DUF2384 domain-containing protein: nanobody binder designs

The target is a DUF2384 domain-containing protein from a Saprospiraceae bacterium, possibly one domain of a longer chain: MVSNKQLIAAVEDQDVMRLVDIARKGLLYSTFEVLASYLAFTQNEWSHFLNTTVRTLQRYKKDKKPLPQPISERIIQIQMIYQLGLDVFDDQASFDQWLNMKSIALGGRKPKDLLDSSFGIEVVKDELNRIEYGLFA
The binder is a nanobody, numbered sequentially along the chain shown, and its starting sequence is: QVQLVETGGGLVQPGGSLKLSCAASGSTFGIFKTGWYRQAPGKQRELVATMKRSGRTNSEDSVKGRFTISRDNAKNTVYLQMNSLKPEDTAVYYCNARVYGKTTKDYWGQGTQVTVSS

Folding the sequences together gives this model.
């Protein structure tokens, strides 16, 4: 089973092959719970990001089995985008506010509303990079 | 709660080198930016170098090319390699960690004295 320390090490090292292995083994709900405690998302929002229901998440907590690979991968993707956002904004409150604001660059959508899709996450990543470094060719 | 402990300060001659260490302990999960600051007597504390969680670094012009910030994530330790030291580098050097969570917080170490003199 993968601990928070092992997950964070893989993210910081940008060790994509280790992240693939971590997702395939599955995160423990306790690992997810610690990550979520640092992020400003509700249980309902998490259920949408993870393409599941609050009831299903509570079952995973009770069963103490590893989370399924698609759920584990999405958790990892959201952690990675959050770290990028903190890099860009230097302030958690400013990044959380940006996540919640409708954006003309995103067609009037909130960045947070795009986190339920790998394509949406890529759009948010591209926008964060644009903010930090300007337009990319 | 994060505790930061600096080590590696001391007396060195001009042109010499020192390597400072900052060991982090406690609830280090949320650290997203670390850095080194310094304060000379009678002056304001000033930024020396920072490192974001991504590994991106920034440093003040006065130390560029001479000071290098680095880290060892396995040891929760950040370093400042100081080369070609000058008397004007004499200061107390402080480690800083910025932590996300319910609110953003800055943690500071107690500092380590670096003295550059003949």
């Amino acid at each position: 089973m993968v601990s928070n320390k092992q997950l964070i090490a893989a993210v910081e090292d940008q060790d994509v092959m280790r992240l693939v292995d971590i997702a395939r083994k599955g995160l423990l709900y306790s690992t997810f719970e610690v990550l979520a405690s640092y992020l400003a998302f509700t249980q309902n929002e998490w259920s949408h990001f993870l393409n599941t229901t609050v009831r299903t998440l509570q079952r995973y907590k009770k069963d103490k089995k590893p989370l399924p690979q698609p759920i584990s991968e999405r958790i990892i993707q959201i952690q990675m985008i959050y770290q990028l956002g903190l890099d860009v904004f230097d302030d958690q409150a400013s990044f959380d506010q940006w996540l919640n604001m409708k954006s003309i660059a995103l067609g009037g959508r909130k960045p947070k509303d795009l986190l339920d899709s790998s394509f949406g996450i890529e759009v948010v990543k591209d926008e964060l990079n644009r903010i930090e470094y300007g337009l990319f060719a | 709660q994060v505790q930061l402990v600096e080590t590696g300060g001391g007396l060195v001659q001009p042109g010499g080198s020192l390597k400072l260490s900052c060991a982090a302990s406690g609830s280090t999960f949320g650290i997203f930016k670390t850095g080194w600051y310094r304060q000379a007597p009678g002056k304001q504390r000033e930024l020396v170098a920072t490192m974001k969680r991504s590994g991106r670094t920034n440093s003040e012009d006065s130390v560029k090319g001479r000071f290098t910030i680095s880290r060892d994530n396995a040891k929760n330790t950040v370093y400042l390699q100081m080369n070609s030291l000058k008397p004007e580098d004499t200061a107390v050097y402080y480690c800083n960690a910025r932590v996300y969570g319910k609110t953003t917080k800055d943690y500071w170490g107690q500092g380590t004295q670096v003295t550059v003199s003949s």
Every structure and every binding outcome on this page is computed; nothing here has been measured in a laboratory.

The first design makes one substitution in CDR1 of the starting nanobody, phenylalanine 32 to valine. Phe32 packs on the target's Leu86 and Asp90. For the valine variant, predicted affinity for the target falls far below that of the starting design, which stays the running best. The model finds no dependable placement for Val32. A likely reason is size: valine is smaller than phenylalanine and has no aromatic ring to lay against Leu86.

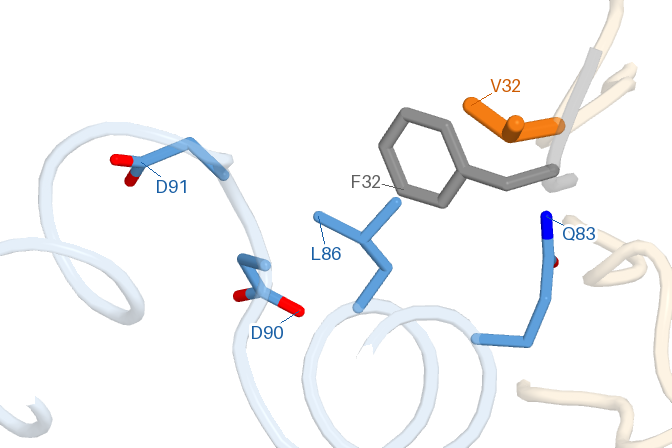
Close-up of phenylalanine 32 to valine, with the old side chain in gray, the new one in orange and target residues Gln83, Leu86, Asp90 and Asp91 in blue. Dashes in these pictures mark polar contacts in a single prediction; some don't hold up in repeat predictions, and the text doesn't count them.

The next design changes CDR2, arginine 56 to lysine. In the starting nanobody, Arg56 forms salt bridges with the target's Asp87 and Glu132, packs on Glu132 and hydrogen-bonds to Tyr133. The substitution likely favors complex formation, by a plain margin in the prediction, and it is carried forward. Lys56 keeps both salt bridges, as its positive charge would suggest, but loses the other contacts. The contacts therefore show why lysine is tolerated, not why it is predicted to do better.

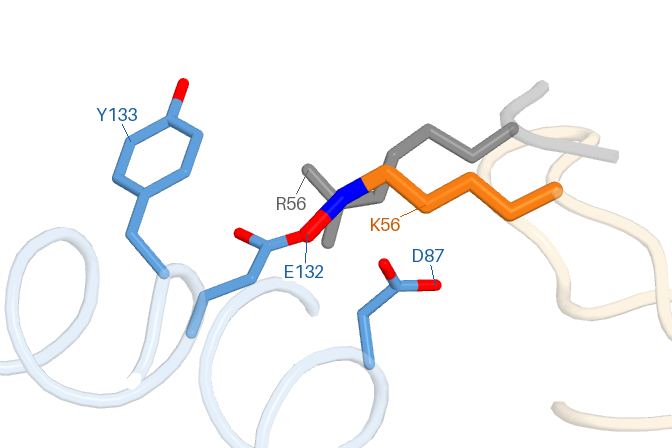
Close-up of arginine 56 to lysine, with target residues Asp87, Glu132 and Tyr133.

Back in CDR1, lysine 33 to tyrosine is tried on the new running best. Lys33 packs on the target's Asp90 and forms a salt bridge with it. Once tyrosine is in place, the binder is predicted to grip the target much more loosely than the running best does, so Lys33 is kept. The tyrosine variant has no reliable modelled pose. Tyrosine lacks the positive charge that pairs with Asp90, which probably accounts for at least part of the loss.

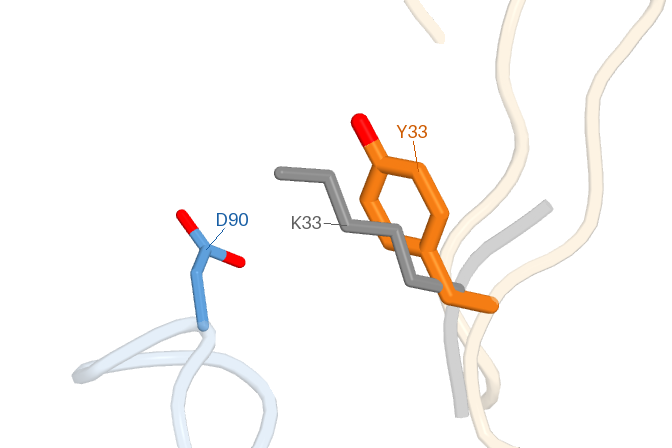
Close-up of lysine 33 to tyrosine, with target residue Asp90.

Two substitutions come together in the following design: phenylalanine 32 to tyrosine in CDR1 and tyrosine 100 to histidine in CDR3. Phe32 packs on the target's Leu86. Tyr100 packs on Tyr38, Leu39, Tyr82, Leu86 and Gln92 and hydrogen-bonds to Gln79. The pair is predicted to boost affinity for the target by a large margin, and both changes are carried forward. Tyr32 still packs on Leu86, adds Asp91 and Gln92, and hydrogen-bonds to the backbone of Gln92. His100 packs on fewer residues, keeping Tyr38, Leu86 and Gln92, and hydrogen-bonds to the backbone of Tyr38. Nearby, binder Lys33 trades its salt bridge with Asp90 for a hydrogen bond to that residue's backbone. Tyrosine plausibly helps by adding a polar group while staying aromatic, but the gain cannot be divided between the two changes.

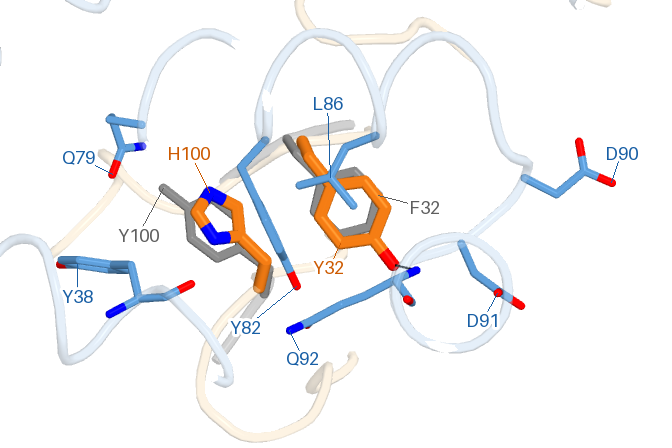
Close-up of tyrosine 100 to histidine and phenylalanine 32 to tyrosine, with target residues Tyr38, Gln79, Tyr82, Leu86, Asp90, Asp91 and Gln92.

The next design places two arginines in CDR1: phenylalanine 29 to arginine and tyrosine 32 to arginine. Phe29 packs on the target's Ile8, Val11, Glu12, Leu35, Tyr38 and Gln79, while Tyr32 has the contacts just described. If both are made, binding to the target is likely to be far poorer, and neither is kept. No convincing pose emerges for either arginine. Putting charge where Phe29 meets Ile8, Val11 and Leu35 is a probable cost, though the two changes were not tested apart.

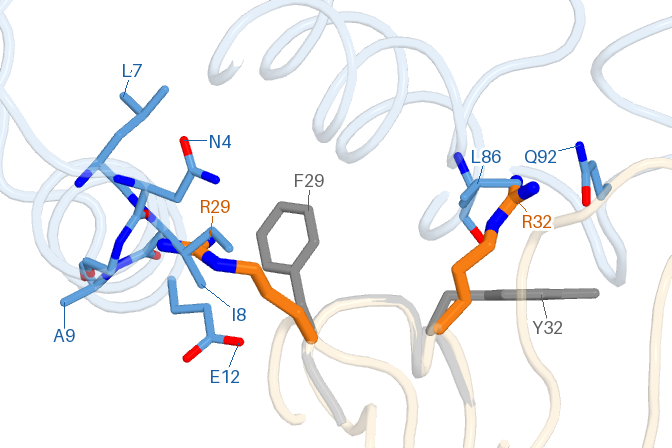
Close-up of phenylalanine 29 to arginine and tyrosine 32 to arginine, the variant laid onto the earlier design's pose, with target residues Asn4, Lys5, Leu7, Ile8, Ala9, Glu12, Leu86 and Gln92.

Another pair follows: serine 54 to aspartate in CDR2 and threonine 104 to proline in CDR3. Ser54 hydrogen-bonds to the target's Asp87 through both its backbone and its side chain, and the backbone of Thr104 hydrogen-bonds to Gln92. For the double variant, predicted affinity rises plainly relative to the running best, and both substitutions are carried forward. Asp54 now packs on Asp87, although its negative charge sits close to those of Asp87 and Glu132. Pro104 packs on Gln92. Elsewhere, binder Arg53 gains a salt bridge with Asp87, and Lys56 packs on Glu132. The contacts don't settle which change helps, and the crowding of like charges would by itself suggest a penalty.

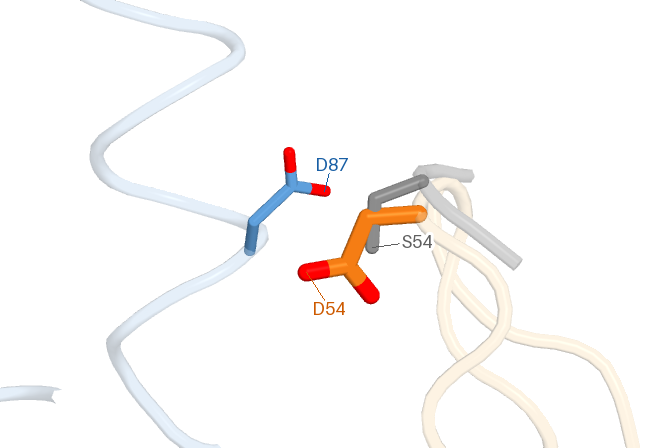
Close-up of serine 54 to aspartate, with target residue Asp87.

In CDR1, phenylalanine 29 to valine is combined with glycine 30 to arginine. Phe29 has the same broad set of contacts as before, from Ile8 to Gln79 on the target, while Gly30 only grazes Tyr38. The combination likely disfavors complex formation, strongly so in the prediction, and is dropped. Neither new residue is placed with any confidence. Valine offers less surface than phenylalanine to cover that patch, but the arginine beside it may share the blame.

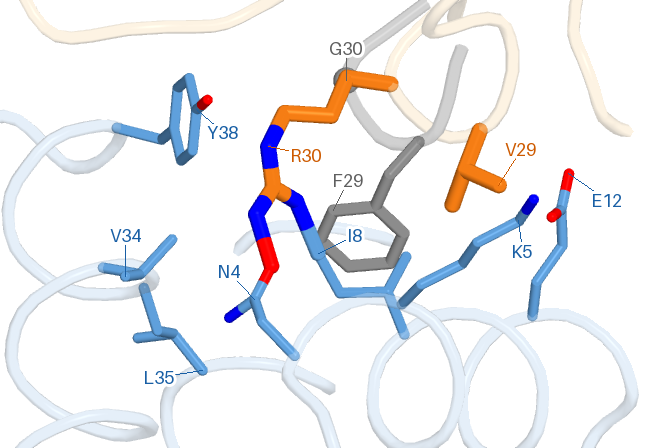
Close-up of phenylalanine 29 to valine and glycine 30 to arginine, with target residues Asn4, Lys5, Ile8, Glu12, Val34, Leu35 and Tyr38.

Phenylalanine 29 to isoleucine comes next, together with aspartate 54 to glutamate in CDR2. Phe29 covers the same patch of the target, and Asp54 packs on Asp87 with Glu132 close by. Once both are changed, the binder is expected to grip the target far more loosely than the running best does, and the running best stands. The modelled pose is again untrustworthy at both positions. Isoleucine is greasy but not aromatic, which may matter here; the glutamate's share is unknown.

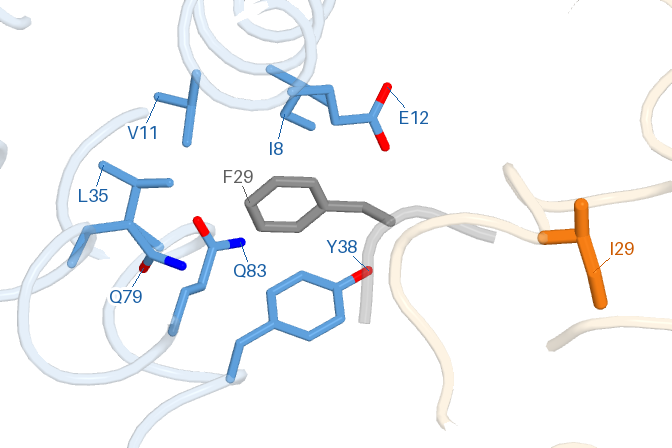
Close-up of phenylalanine 29 to isoleucine, the variant laid onto the earlier design's pose, with target residues Ile8, Val11, Glu12, Leu35, Tyr38, Gln79 and Gln83.

At the start of CDR1, threonine 28 to tyrosine is tried alone. Thr28 makes only marginal contact with the target's Glu12. The tyrosine substitution is predicted to compromise affinity for the target severely, and Thr28 stays. No firm pose is found for Tyr28. Its much larger side chain may not fit at this edge of the interface, though without a pose that remains a guess.

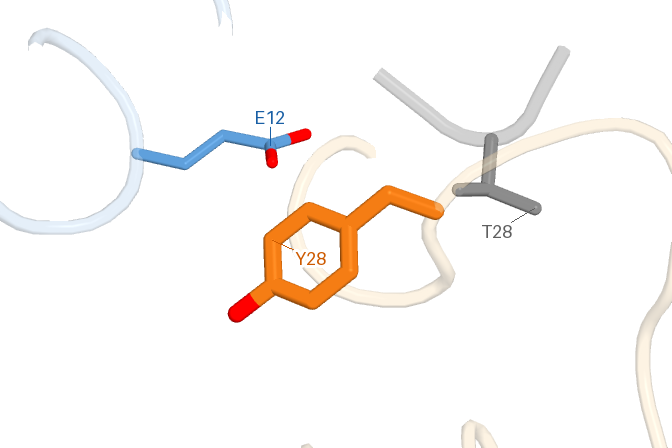
Close-up of threonine 28 to tyrosine, the variant laid onto the earlier design's pose, with target residue Glu12.

The next design changes aspartate 106 to asparagine, late in CDR3. Asp106 has no lasting contact with the target. If this substitution is made, binding is likely to be comparable to that of the running best, which is left unchanged. Asn106 makes no lasting contact either, and the only recorded difference is that binder Lys52 no longer packs on Asp90. A residue that doesn't touch the target would be expected to matter little when its charge is removed.

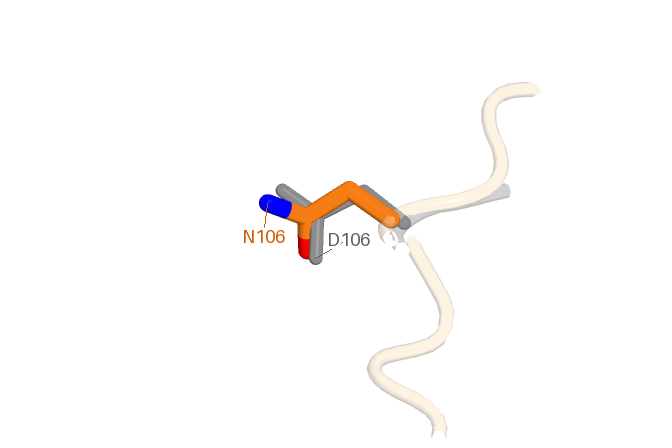
Close-up of aspartate 106 to asparagine, with no target residue close enough to be drawn.

Glycine 30 to arginine is now tested by itself. Gly30, in CDR1, lies at the margin of the target's Tyr38. For this variant, predicted affinity falls relative to the running best, plainly but not drastically, and the glycine is retained. Arg30 does pack on Tyr38, and binder Arg53 gains a salt bridge with Glu12. Against that, neighboring Phe29 stops packing on Val11, Glu12 and Leu35. The bulk of arginine probably costs more by disturbing Phe29 than its own contact returns.

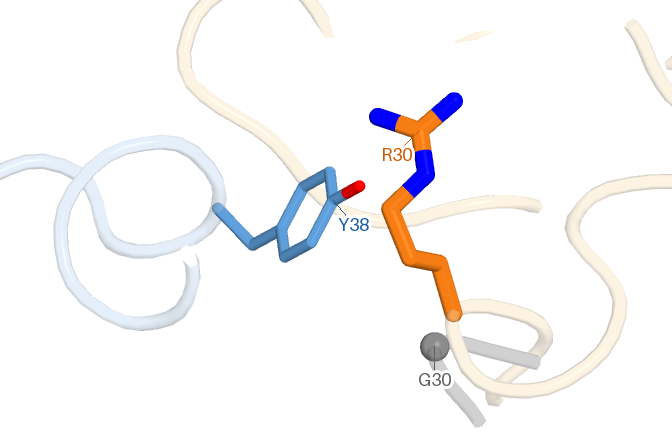
Close-up of glycine 30 to arginine, with target residue Tyr38.

In CDR3, glycine 101 to aspartate is tried. Gly101 works through its backbone, hydrogen-bonding to the backbone of the target's Tyr38 and also to Gln92. The substitution likely disfavors complex formation, and by a wide margin, so Gly101 stays. Asp101 keeps the bond to Gln92 but loses the one to Tyr38, and neighboring Lys102 loses its backbone hydrogen bond with Ser37. Any side chain here is bulkier than glycine's, which may be what disrupts this close backbone pairing.

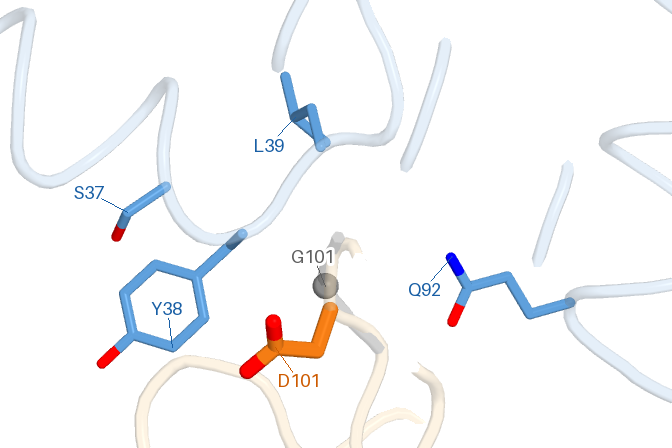
Close-up of glycine 101 to aspartate, with target residues Ser37, Tyr38, Leu39 and Gln92.

Arginine 53 to glycine removes a large side chain from CDR2. Arg53 packs on the target's Gln83 and forms a salt bridge with Asp87. Once it is gone, the binder is predicted to grip the target much more loosely than the running best does, and the arginine is kept. Gly53 holds no steady contact, the whole pose shifts, and Phe29 loses its packing on Val11, Glu12 and Gln79. Glycine can supply neither the charge nor the reach of arginine, which fits the result.

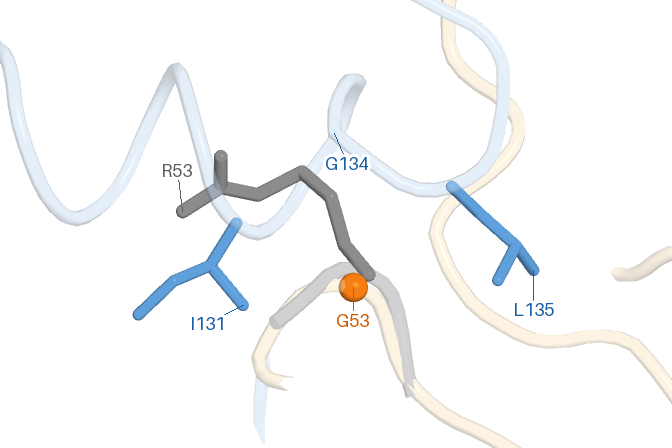
Close-up of arginine 53 to glycine, the old binder laid onto the new pose, with target residues Ile131, Gly134 and Leu135.

Proline 104 to tyrosine revisits CDR3. Pro104 packs on the target's Gln92. The tyrosine substitution is predicted to compromise affinity for the target heavily, and the proline stays. The model gives no secure position for Tyr104. Tyrosine is considerably larger than proline, so crowding is a reasonable suspicion.

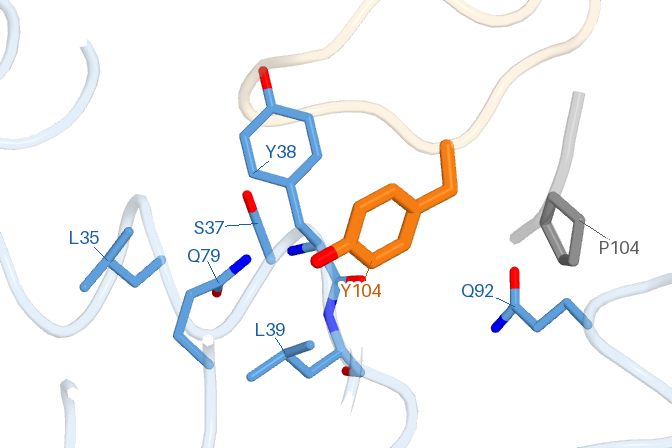
Close-up of proline 104 to tyrosine, the variant laid onto the earlier design's pose, with target residues Leu35, Ser37, Tyr38, Leu39, Gln79 and Gln92.

Tyrosine 32 to leucine returns to CDR1. Tyr32 packs on the target's Leu86 and Asp91 and hydrogen-bonds to the backbone of Gln92. If leucine replaces it, binding is likely to be far poorer, and Tyr32 is retained. Leu32 still packs on Leu86 but loses the other two contacts, and binder Lys33 loses its hydrogen bond to the backbone of Asp90. Leucine has neither tyrosine's ring nor its polar group, so greasy contact with Leu86 alone appears insufficient.

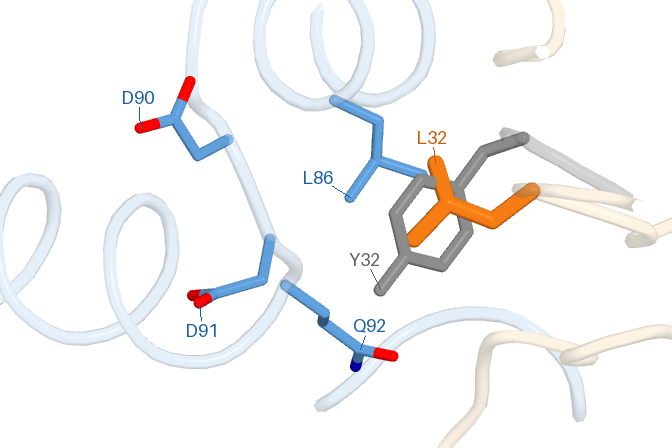
Close-up of tyrosine 32 to leucine, with target residues Leu86, Asp90, Asp91 and Gln92.

The next design joins two substitutions already seen singly, glycine 30 to arginine and aspartate 106 to asparagine. Gly30 sits at the edge of Tyr38 on the target, and Asp106 touches nothing there steadily. For the double variant, predicted affinity falls far below that of the running best, which is unchanged. Neither residue has a trustworthy pose. The drop is larger than either change gives alone, and the contacts don't explain why.

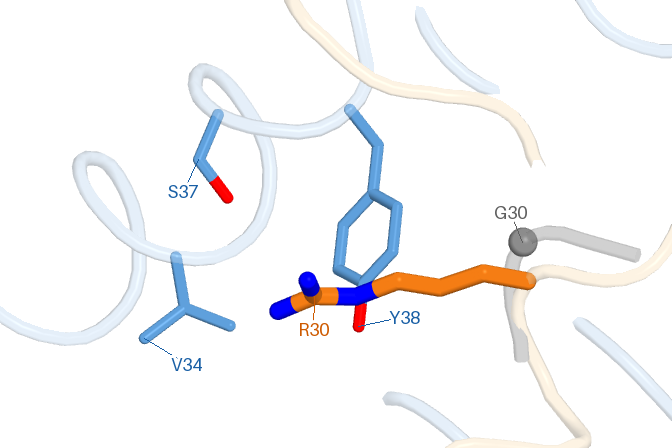
Close-up of glycine 30 to arginine, the variant laid onto the earlier design's pose, with target residues Val34, Ser37 and Tyr38.

The overall best is therefore the design that introduced Asp54 and Pro104, which also carries Tyr32, Lys56 and His100. It is predicted to bind far better than the starting nanobody, and its sequence is: QVQLVETGGGLVQPGGSLKLSCAASGSTFGIYKTGWYRQAPGKQRELVATMKRDGKTNSEDSVKGRFTISRDNAKNTVYLQMNSLKPEDTAVYYCNARVHGKTPKDYWGQGTQVTVSS

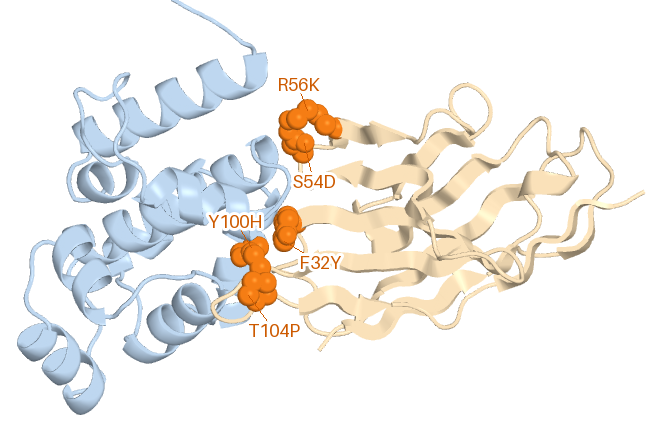
The whole final complex, with the target in pale blue, the binder in pale orange and the side chains that differ from the start as orange spheres.

The predictions suggest that this target wants a binder with an aromatic core, positive charge around it and a compact CDR3. At position 32 they favor tyrosine, which combines a ring against Leu86 with a hydrogen bond to the backbone of Gln92; valine and leucine each fare far worse alone. Phe29 covers the patch from Ile8 to Gln79, and no replacement for it succeeds, though each was tried alongside another change.

The target's acidic residues, Glu12, Asp87, Asp90 and Glu132, favor basic partners. Lys33 and Arg53 each prove costly to replace, and lysine is preferred to arginine at 56. Asp54 belongs to the best design despite the acidic residues near it, but its own effect was never isolated, so it is no argument for adding more negative charge.

In CDR3, Gly101 is best left without a side chain. Proline at 104 and histidine at 100 both arrived in successful pairs, so their separate value is uncertain, but tyrosine at 104 is predicted to be much worse. Bulk is also best avoided at 28 and 30, where the original residues barely meet the target. Position 106 seems indifferent to losing its charge, but only while Gly30 is in place.